The Fido domain-containing protein from Meiothermus hypogaeus poses a mixed chemical problem. Its largely helical site puts aromatic and aliphatic side chains among charged ones, many of them arginines, so a binder has to cover greasy surface without burying charges that lack a partner.

Target sequence: MALPSASFFYRYKGHRYPTGKLVEVLHRNALVRYGGLEGVRDKSALESALYAPISTAGGEDAYPTFFSKVAALGFRLVRNHAFHDANKRTAWLVVETTLHANNYYISRPAIEIEDIMVMMAAGYLSIEGFRVFLLIACNQDYTDKHL

The starting design is a 73-residue minibinder: SKKEKLRKYAKQFKDNGLLTEEQFEELVKKVEKMLDNGDDSADIVFLFGKYAPGVQDSVKDRHIMIKVIDVLA

The two are predicted to dock like this:
Amino acid sequence: MALPSASFFYRYKGHRYPTGKLVEVLHRNALVRYGGLEGVRDKSALESALYAPISTAGGEDAYPTFFSKVAALGFRLVRNHAFHDANKRTAWLVVETTLHANNYYISRPAIEIEDIMVMMAAGYLSIEGFRVFLLIACNQDYTDKHL
Amino acid sequence: SKKEKLRKYAKQFKDNGLLTEEQFEELVKKVEKMLDNGDDSADIVFLFGKYAPGVQDSVKDRHIMIKVIDVLA
């Protein structure tokens, strides 16, 4: 990542994505509210998750659409277990904040969101499944291939 | 200005029941001092979450927190 450390977001192909600075402050705030051990458990796991929006394969983005990039980011934050505690909560806060920063707004109840994050953490929800959930939750056409 | 916007959002937290009047005044005073000192924006965001941890409980209040982040972004 070639972004200034003072910024909460960086811009890539027309959208804003979270920096490590934003992710870490959202994690700290989650711990204030819900408790748990502070700190990054696995720095490379965190960096891998942060890299998802700009990752490439064969010279093309690994996740070609905005919602696929955000879904991959959230998926990696949950599955990579980058923090000692609050991985699911932090992942959701990061995803929600990123969507809002790009003018997409979640309209789903907290219990449904919790169930989705638990399913993903347990290995029962793929990146594509999460992408579809996010499109539906933001009242978007989940069949639109450009989202 | 940043101060005016951040005071507005802190007041919304108070109006939503997340801060007492005393907590609101204390938070605003600390935030304005941190801005004057050029303190790290992440520390300012953290301070909002520390004073109003209940912000995490509703979509409405999380939207306000995201606006705080945008002011400081």

All structures here are computer models, and the binding effects are predicted from them, not measured.

At the start, binder helix 3 lies against target F8, K21, V25, R28 and V32. The following loop meets target R33 and Y34, and helix 4 runs past target E96 and H100 toward F9 and R16.

## Candidate 1: F46V/A73L

F46V/A73L scores far below the starting design. Binder F46 in helix 3 originally rests on target R28 and V32, and the terminal A73 on target F8. Valine may cover too little, or leucine may crowd the end, but there is no reliable bound model to check.

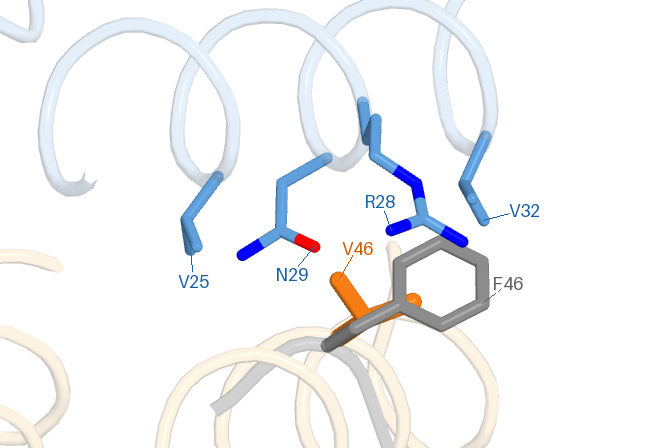
Binder F46V near target V25, R28, N29 and V32, with the old side chain gray, the new one orange and target residues blue. These views use one predicted model apiece and draw its polar contacts as dashes; the text goes by what most predictions agree on, which may be fewer bonds.

## Candidate 2: F46Y/Q56Y

The F46Y/Q56Y pair is predicted to be harmful. Binder Y46 keeps the packing on target R28 and V32. In the loop, Y56 keeps target L93 but trades R33 and Y34 for L26 and N29, hydrogen bonding to the latter. Binder S41 also loses its hydrogen bond to target K21. These exchanges don't single out either tyrosine.

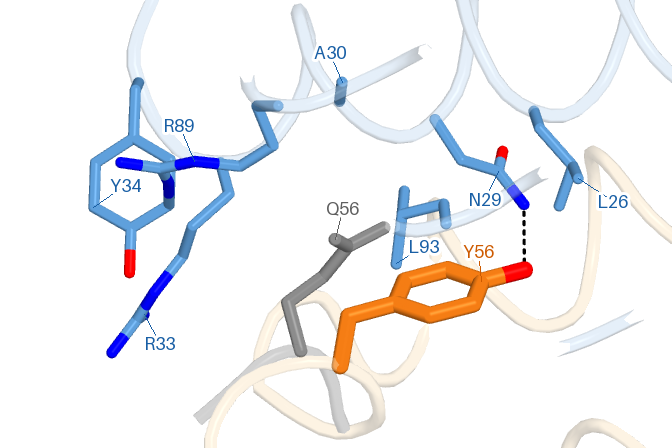
Binder Q56Y among target L26, N29, R33, Y34 and L93.

## Candidate 3: S41R/K50E

With S41R/K50E in helix 3, the design scores far below the running best. Binder R41 stays on target F8 and packs against A6, replacing serine's hydrogen bond to K21 with one to the A6 backbone. Position 50 only grazes target V32 either way. An arginine near target K21 may be electrostatically costly, though the charge reversal at 50 could also matter.

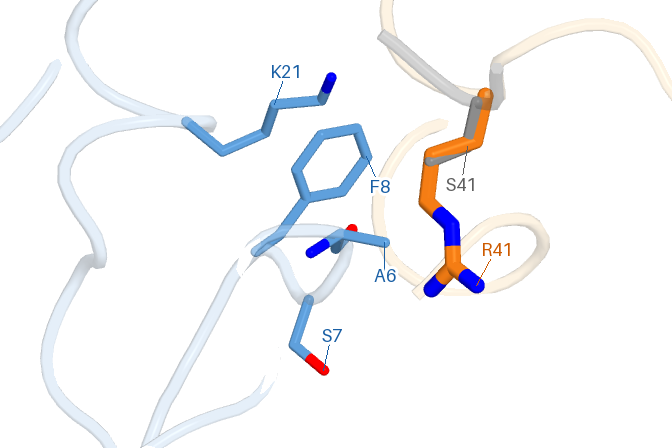
Binder S41R beside target A6, S7, F8 and K21.

## Candidate 4: F46W/P53I

F46W/P53I is predicted to be very harmful, and the binder cannot be placed with confidence. Tryptophan may be too bulky for F46's spot on target R28 and V32. Removing binder P53, which lies against target R33, may also loosen the loop.

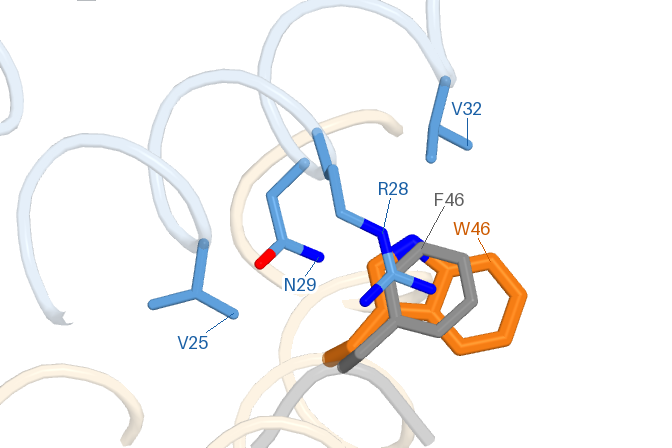
Binder F46W with target V25, R28, N29 and V32.

## Candidate 5: D57E/V59F

Combining D57E and V59F gives a design that scores far below the running best. Binder D57 normally makes a salt bridge to target R33 and a hydrogen bond to Y34, while V59 in helix 4 just brushes target E96, I106 and R108. Both replacements need more room, a possible problem that the uncertain model cannot confirm.

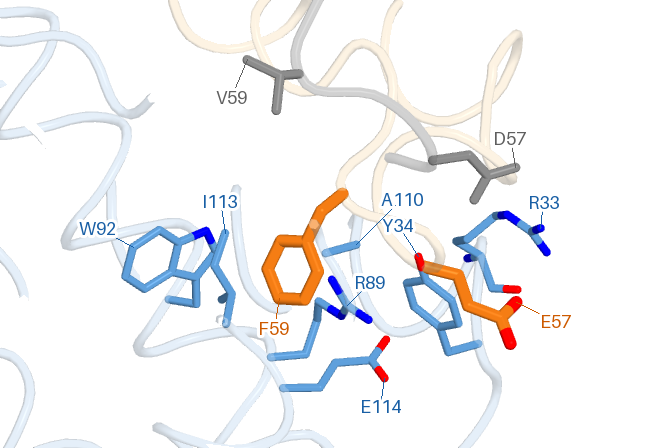
Binder D57E/V59F overlaid on the earlier pose, near target R33, Y34, W92 and I113.

## Candidate 6: K50F/P53V

The swaps K50F/P53V are predicted to be strongly harmful, with no dependable complex to inspect. Binder K50 hardly reaches target V32, so a phenylalanine there could be left exposed. Valine, meanwhile, lacks the backbone constraint that proline supplies beside target R33.

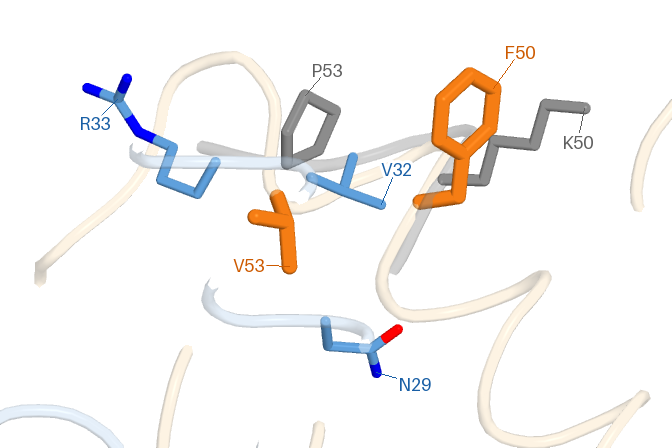
Binder K50F/P53V superimposed on the earlier pose, with target N29, V32 and R33.

## Candidate 7: A42P/I66V

A42P/I66V scores below the running best. Binder A42 fits against target F8, K21 and V25, but proline keeps only F8, and binder D40 and S41 lose their polar links to K21. The smaller V66 still meets target T97 and H100. The visible losses suggest a disturbed start to helix 3, although the swaps aren't separated.

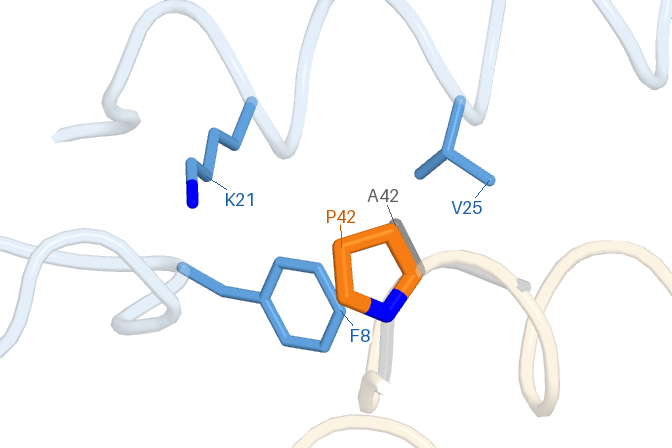
Binder A42P facing target F8, K21 and V25.

## Candidate 8: D57L/I69S

Together, D57L and I69S are predicted to be very harmful. No trustworthy placement emerges, so the explanation rests on chemistry. Leucine cannot reproduce aspartate's polar bonds to target R33 and Y34, and serine is a poor substitute for isoleucine against the hydrophobic target F8, F9 and L22.

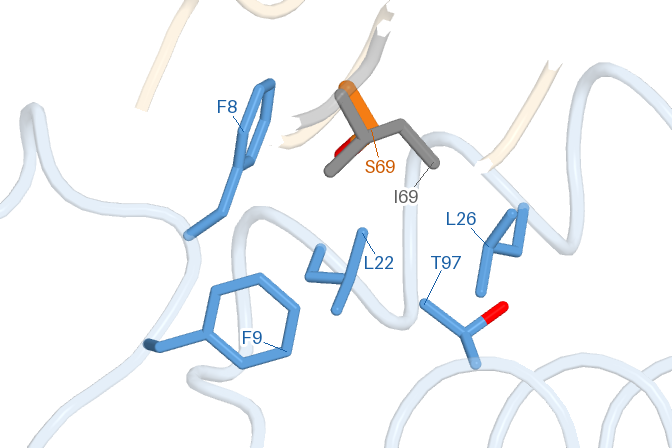
Binder I69S laid onto the earlier pose, among target F8, F9, L22, L26 and T97.

## Candidate 9: G49S/L72F

G49S/L72F scores below the running best. Both binder positions start at the fringe of the interface, and both gain packing: S49 on target N29, and F72 on target F8. The contacts don't explain the drop.

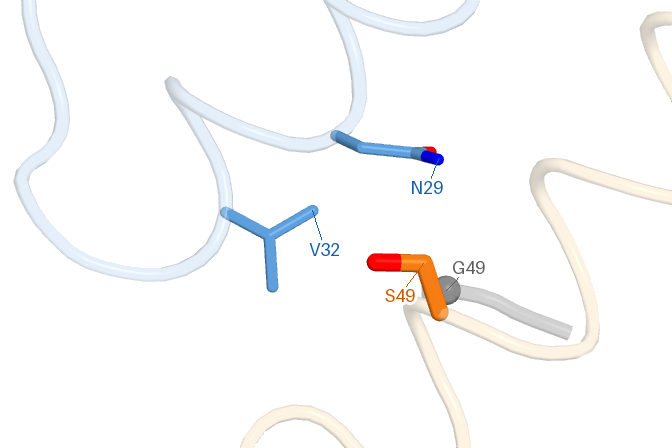
Binder G49S next to target N29 and V32.

## Candidate 10: F46Y/R62Q

F46Y/R62Q is predicted to be helpful and becomes the running best. Binder Y46 retains target R28 and V32. In helix 4, Q62 gives up the salt bridge to target E96 but packs on L93 and E96, and no longer puts a positive charge near target R89. Binder I66 gains packing on target E96, while S41 loses its hydrogen bond to target K21. Reduced repulsion is plausible, but the tyrosine may contribute too.

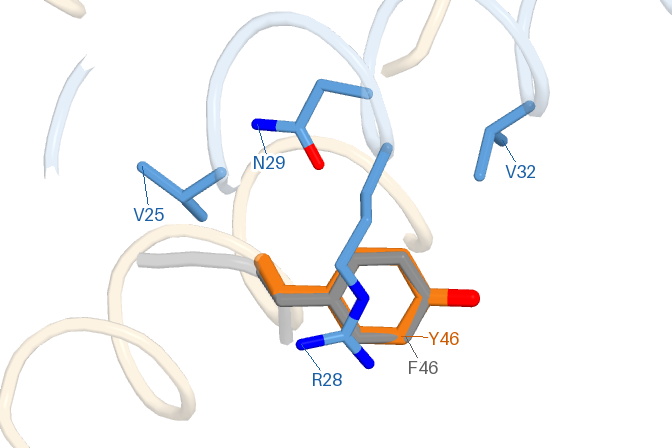
Binder F46Y alongside target V25, R28, N29 and V32.

## Candidate 11: D43R/D70N

Adding D43R/D70N gives a design that scores far below the new running best. The salt bridges from binder D43 to target R28 and from D70 to target R16 both disappear. R43 finds no stable partner, and N70 hydrogen bonds to target H100, while binder H63 switches its hydrogen bond from H100 to target E96. Lost charge pairing is the likely cost.

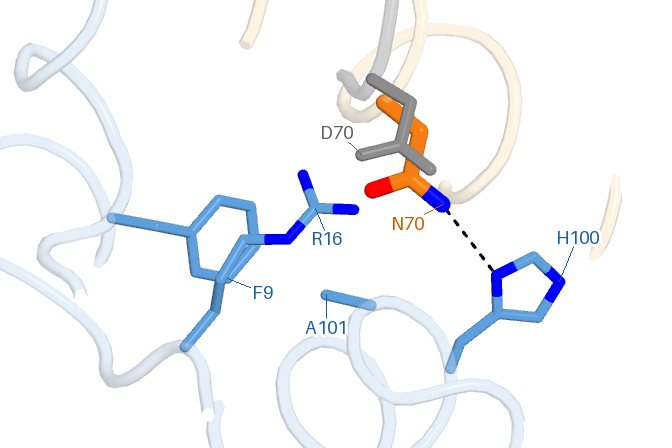
Binder D70N near target F9, R16, H100 and A101.

## Candidate 12: D57E/H63F

D57E/H63F is predicted to be highly harmful. Binder E57 preserves the salt bridge to target R33 and the hydrogen bond to Y34. F63 keeps target Y105 but loses histidine's packing and hydrogen bond with H100. The binder V45 backbone also loses its hydrogen bond to target N29. Either leaving H100 or accommodating the longer acid could be responsible.

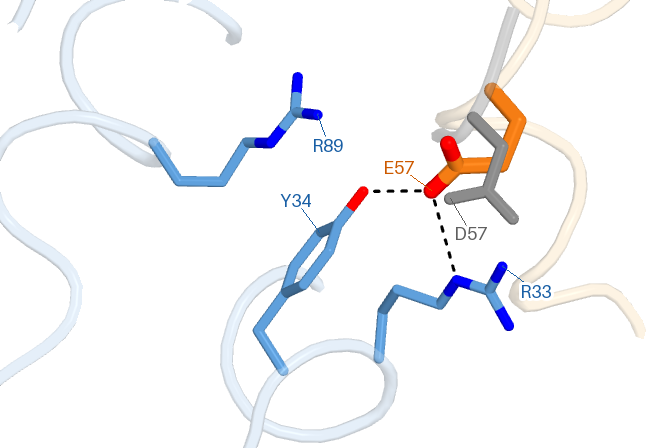
Binder D57E with target R33, Y34 and R89.

## Candidate 13: D40L/D57E

The loop swaps D40L/D57E score far below the running best and yield no convincing bound arrangement. Leucine cannot form binder D40's salt bridge to target K21. D57E has now fared badly with three different companions, which casts suspicion on its extra length without isolating it.

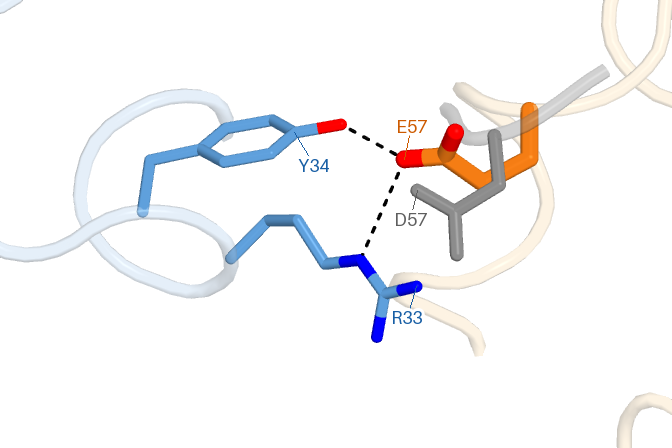
Binder D57E beside target R33 and Y34.

## Candidate 14: M65Y/L72D

In helix 4, M65Y/L72D is predicted to be very harmful. Binder M65 and L72 make only glancing contact with target N29 and F8, respectively, and the new complex is too uncertain to read. Added bulk or charge may upset the binder's own packing.

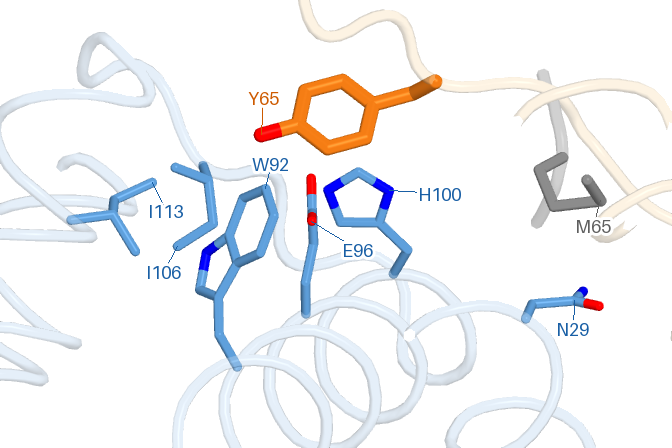
Binder M65Y overlaid on the earlier pose, with target N29, W92, E96 and H100.

## Candidate 15: Q62R/I66F

Q62R/I66F scores above the running best, and both swaps carry forward alongside Y46. Binder R62 recovers its salt bridge to target E96, along with its closeness to R89. F66 covers target E96, T97 and H100 as isoleucine does, while binder V59 loses its packing on target I106. The ring may fill this patch better. Arginine at 62 is evidently acceptable here, so be wary of explaining candidate 10 by repulsion alone.

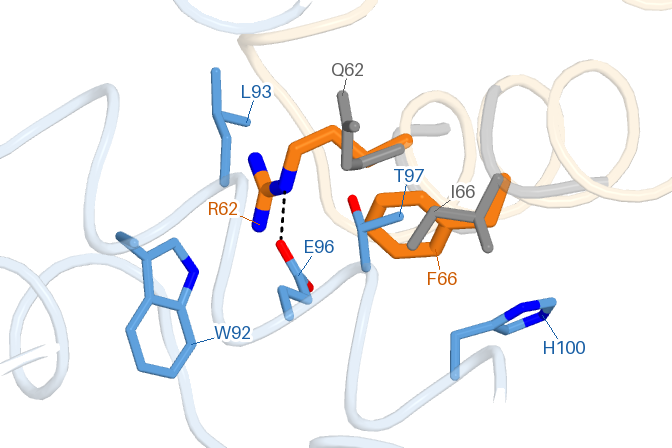
Binder Q62R/I66F against target W92, L93, E96, T97 and H100.

## Candidate 16: Q56Y/K67D

The Q56Y/K67D pair is predicted to be helpful and is kept. Binder Q56 packs on target R33 and Y34 and hydrogen bonds to the N29 backbone, whereas Y56 lies on L26, N29 and L93 and hydrogen bonds to N29. Binder D67 hydrogen bonds to target H100, which lysine scarcely reaches. Binder R62 is no longer close to target R89 and bonds to the R108 backbone.

Y56 makes the same contacts as in candidate 2, with the opposite outcome. The gain may therefore come from D67, or depend on surroundings that now include F66.

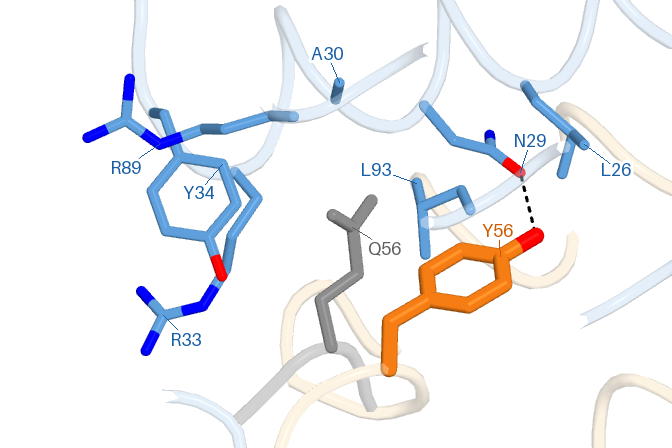
Binder Q56Y surrounded by target L26, N29, R33, Y34 and L93.

## What this target wants

Candidate 16 is the overall best. It carries F46Y/Q56Y/I66F/K67D and scores far above the start.

Final sequence: SKKEKLRKYAKQFKDNGLLTEEQFEELVKKVEKMLDNGDDSADIVYLFGKYAPGVYDSVKDRHIMFDVIDVLA

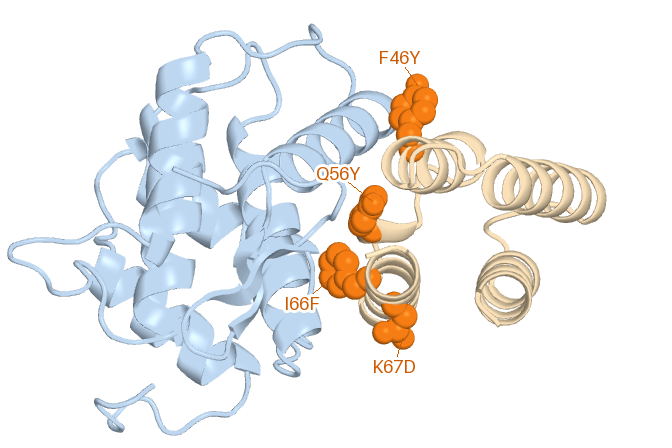
The final complex, with the target pale blue, the binder pale orange and side chains that differ from the start as orange spheres.

Because the swaps come in pairs, preferences for single positions are inferences. The predictions favor nonpolar cover over target F8, F9, L22 and V25, supplied by binder A42, V45, I69 and A73. They favor phenylalanine or tyrosine at binder 46, against target R28 and V32. The best combination also sets binder Y56 on target L26, N29 and L93, and F66 on target E96, T97 and H100.

Around that packing, the models favor aspartates at binder 40, 43, 57 and 70, paired with target K21, R28, R33 and R16, respectively. Binder R62 pairs with target E96, although glutamine is workable, and the polar H63 and D67 suit target H100.

The predictions argue against removing those acids, lengthening D57, replacing P53, putting proline at 42, or using valine or tryptophan at 46. Polar replacements for binder I69 and L72 also appear in much poorer candidates, and enlarging fringe residues to gain contact does not by itself ensure better predicted binding.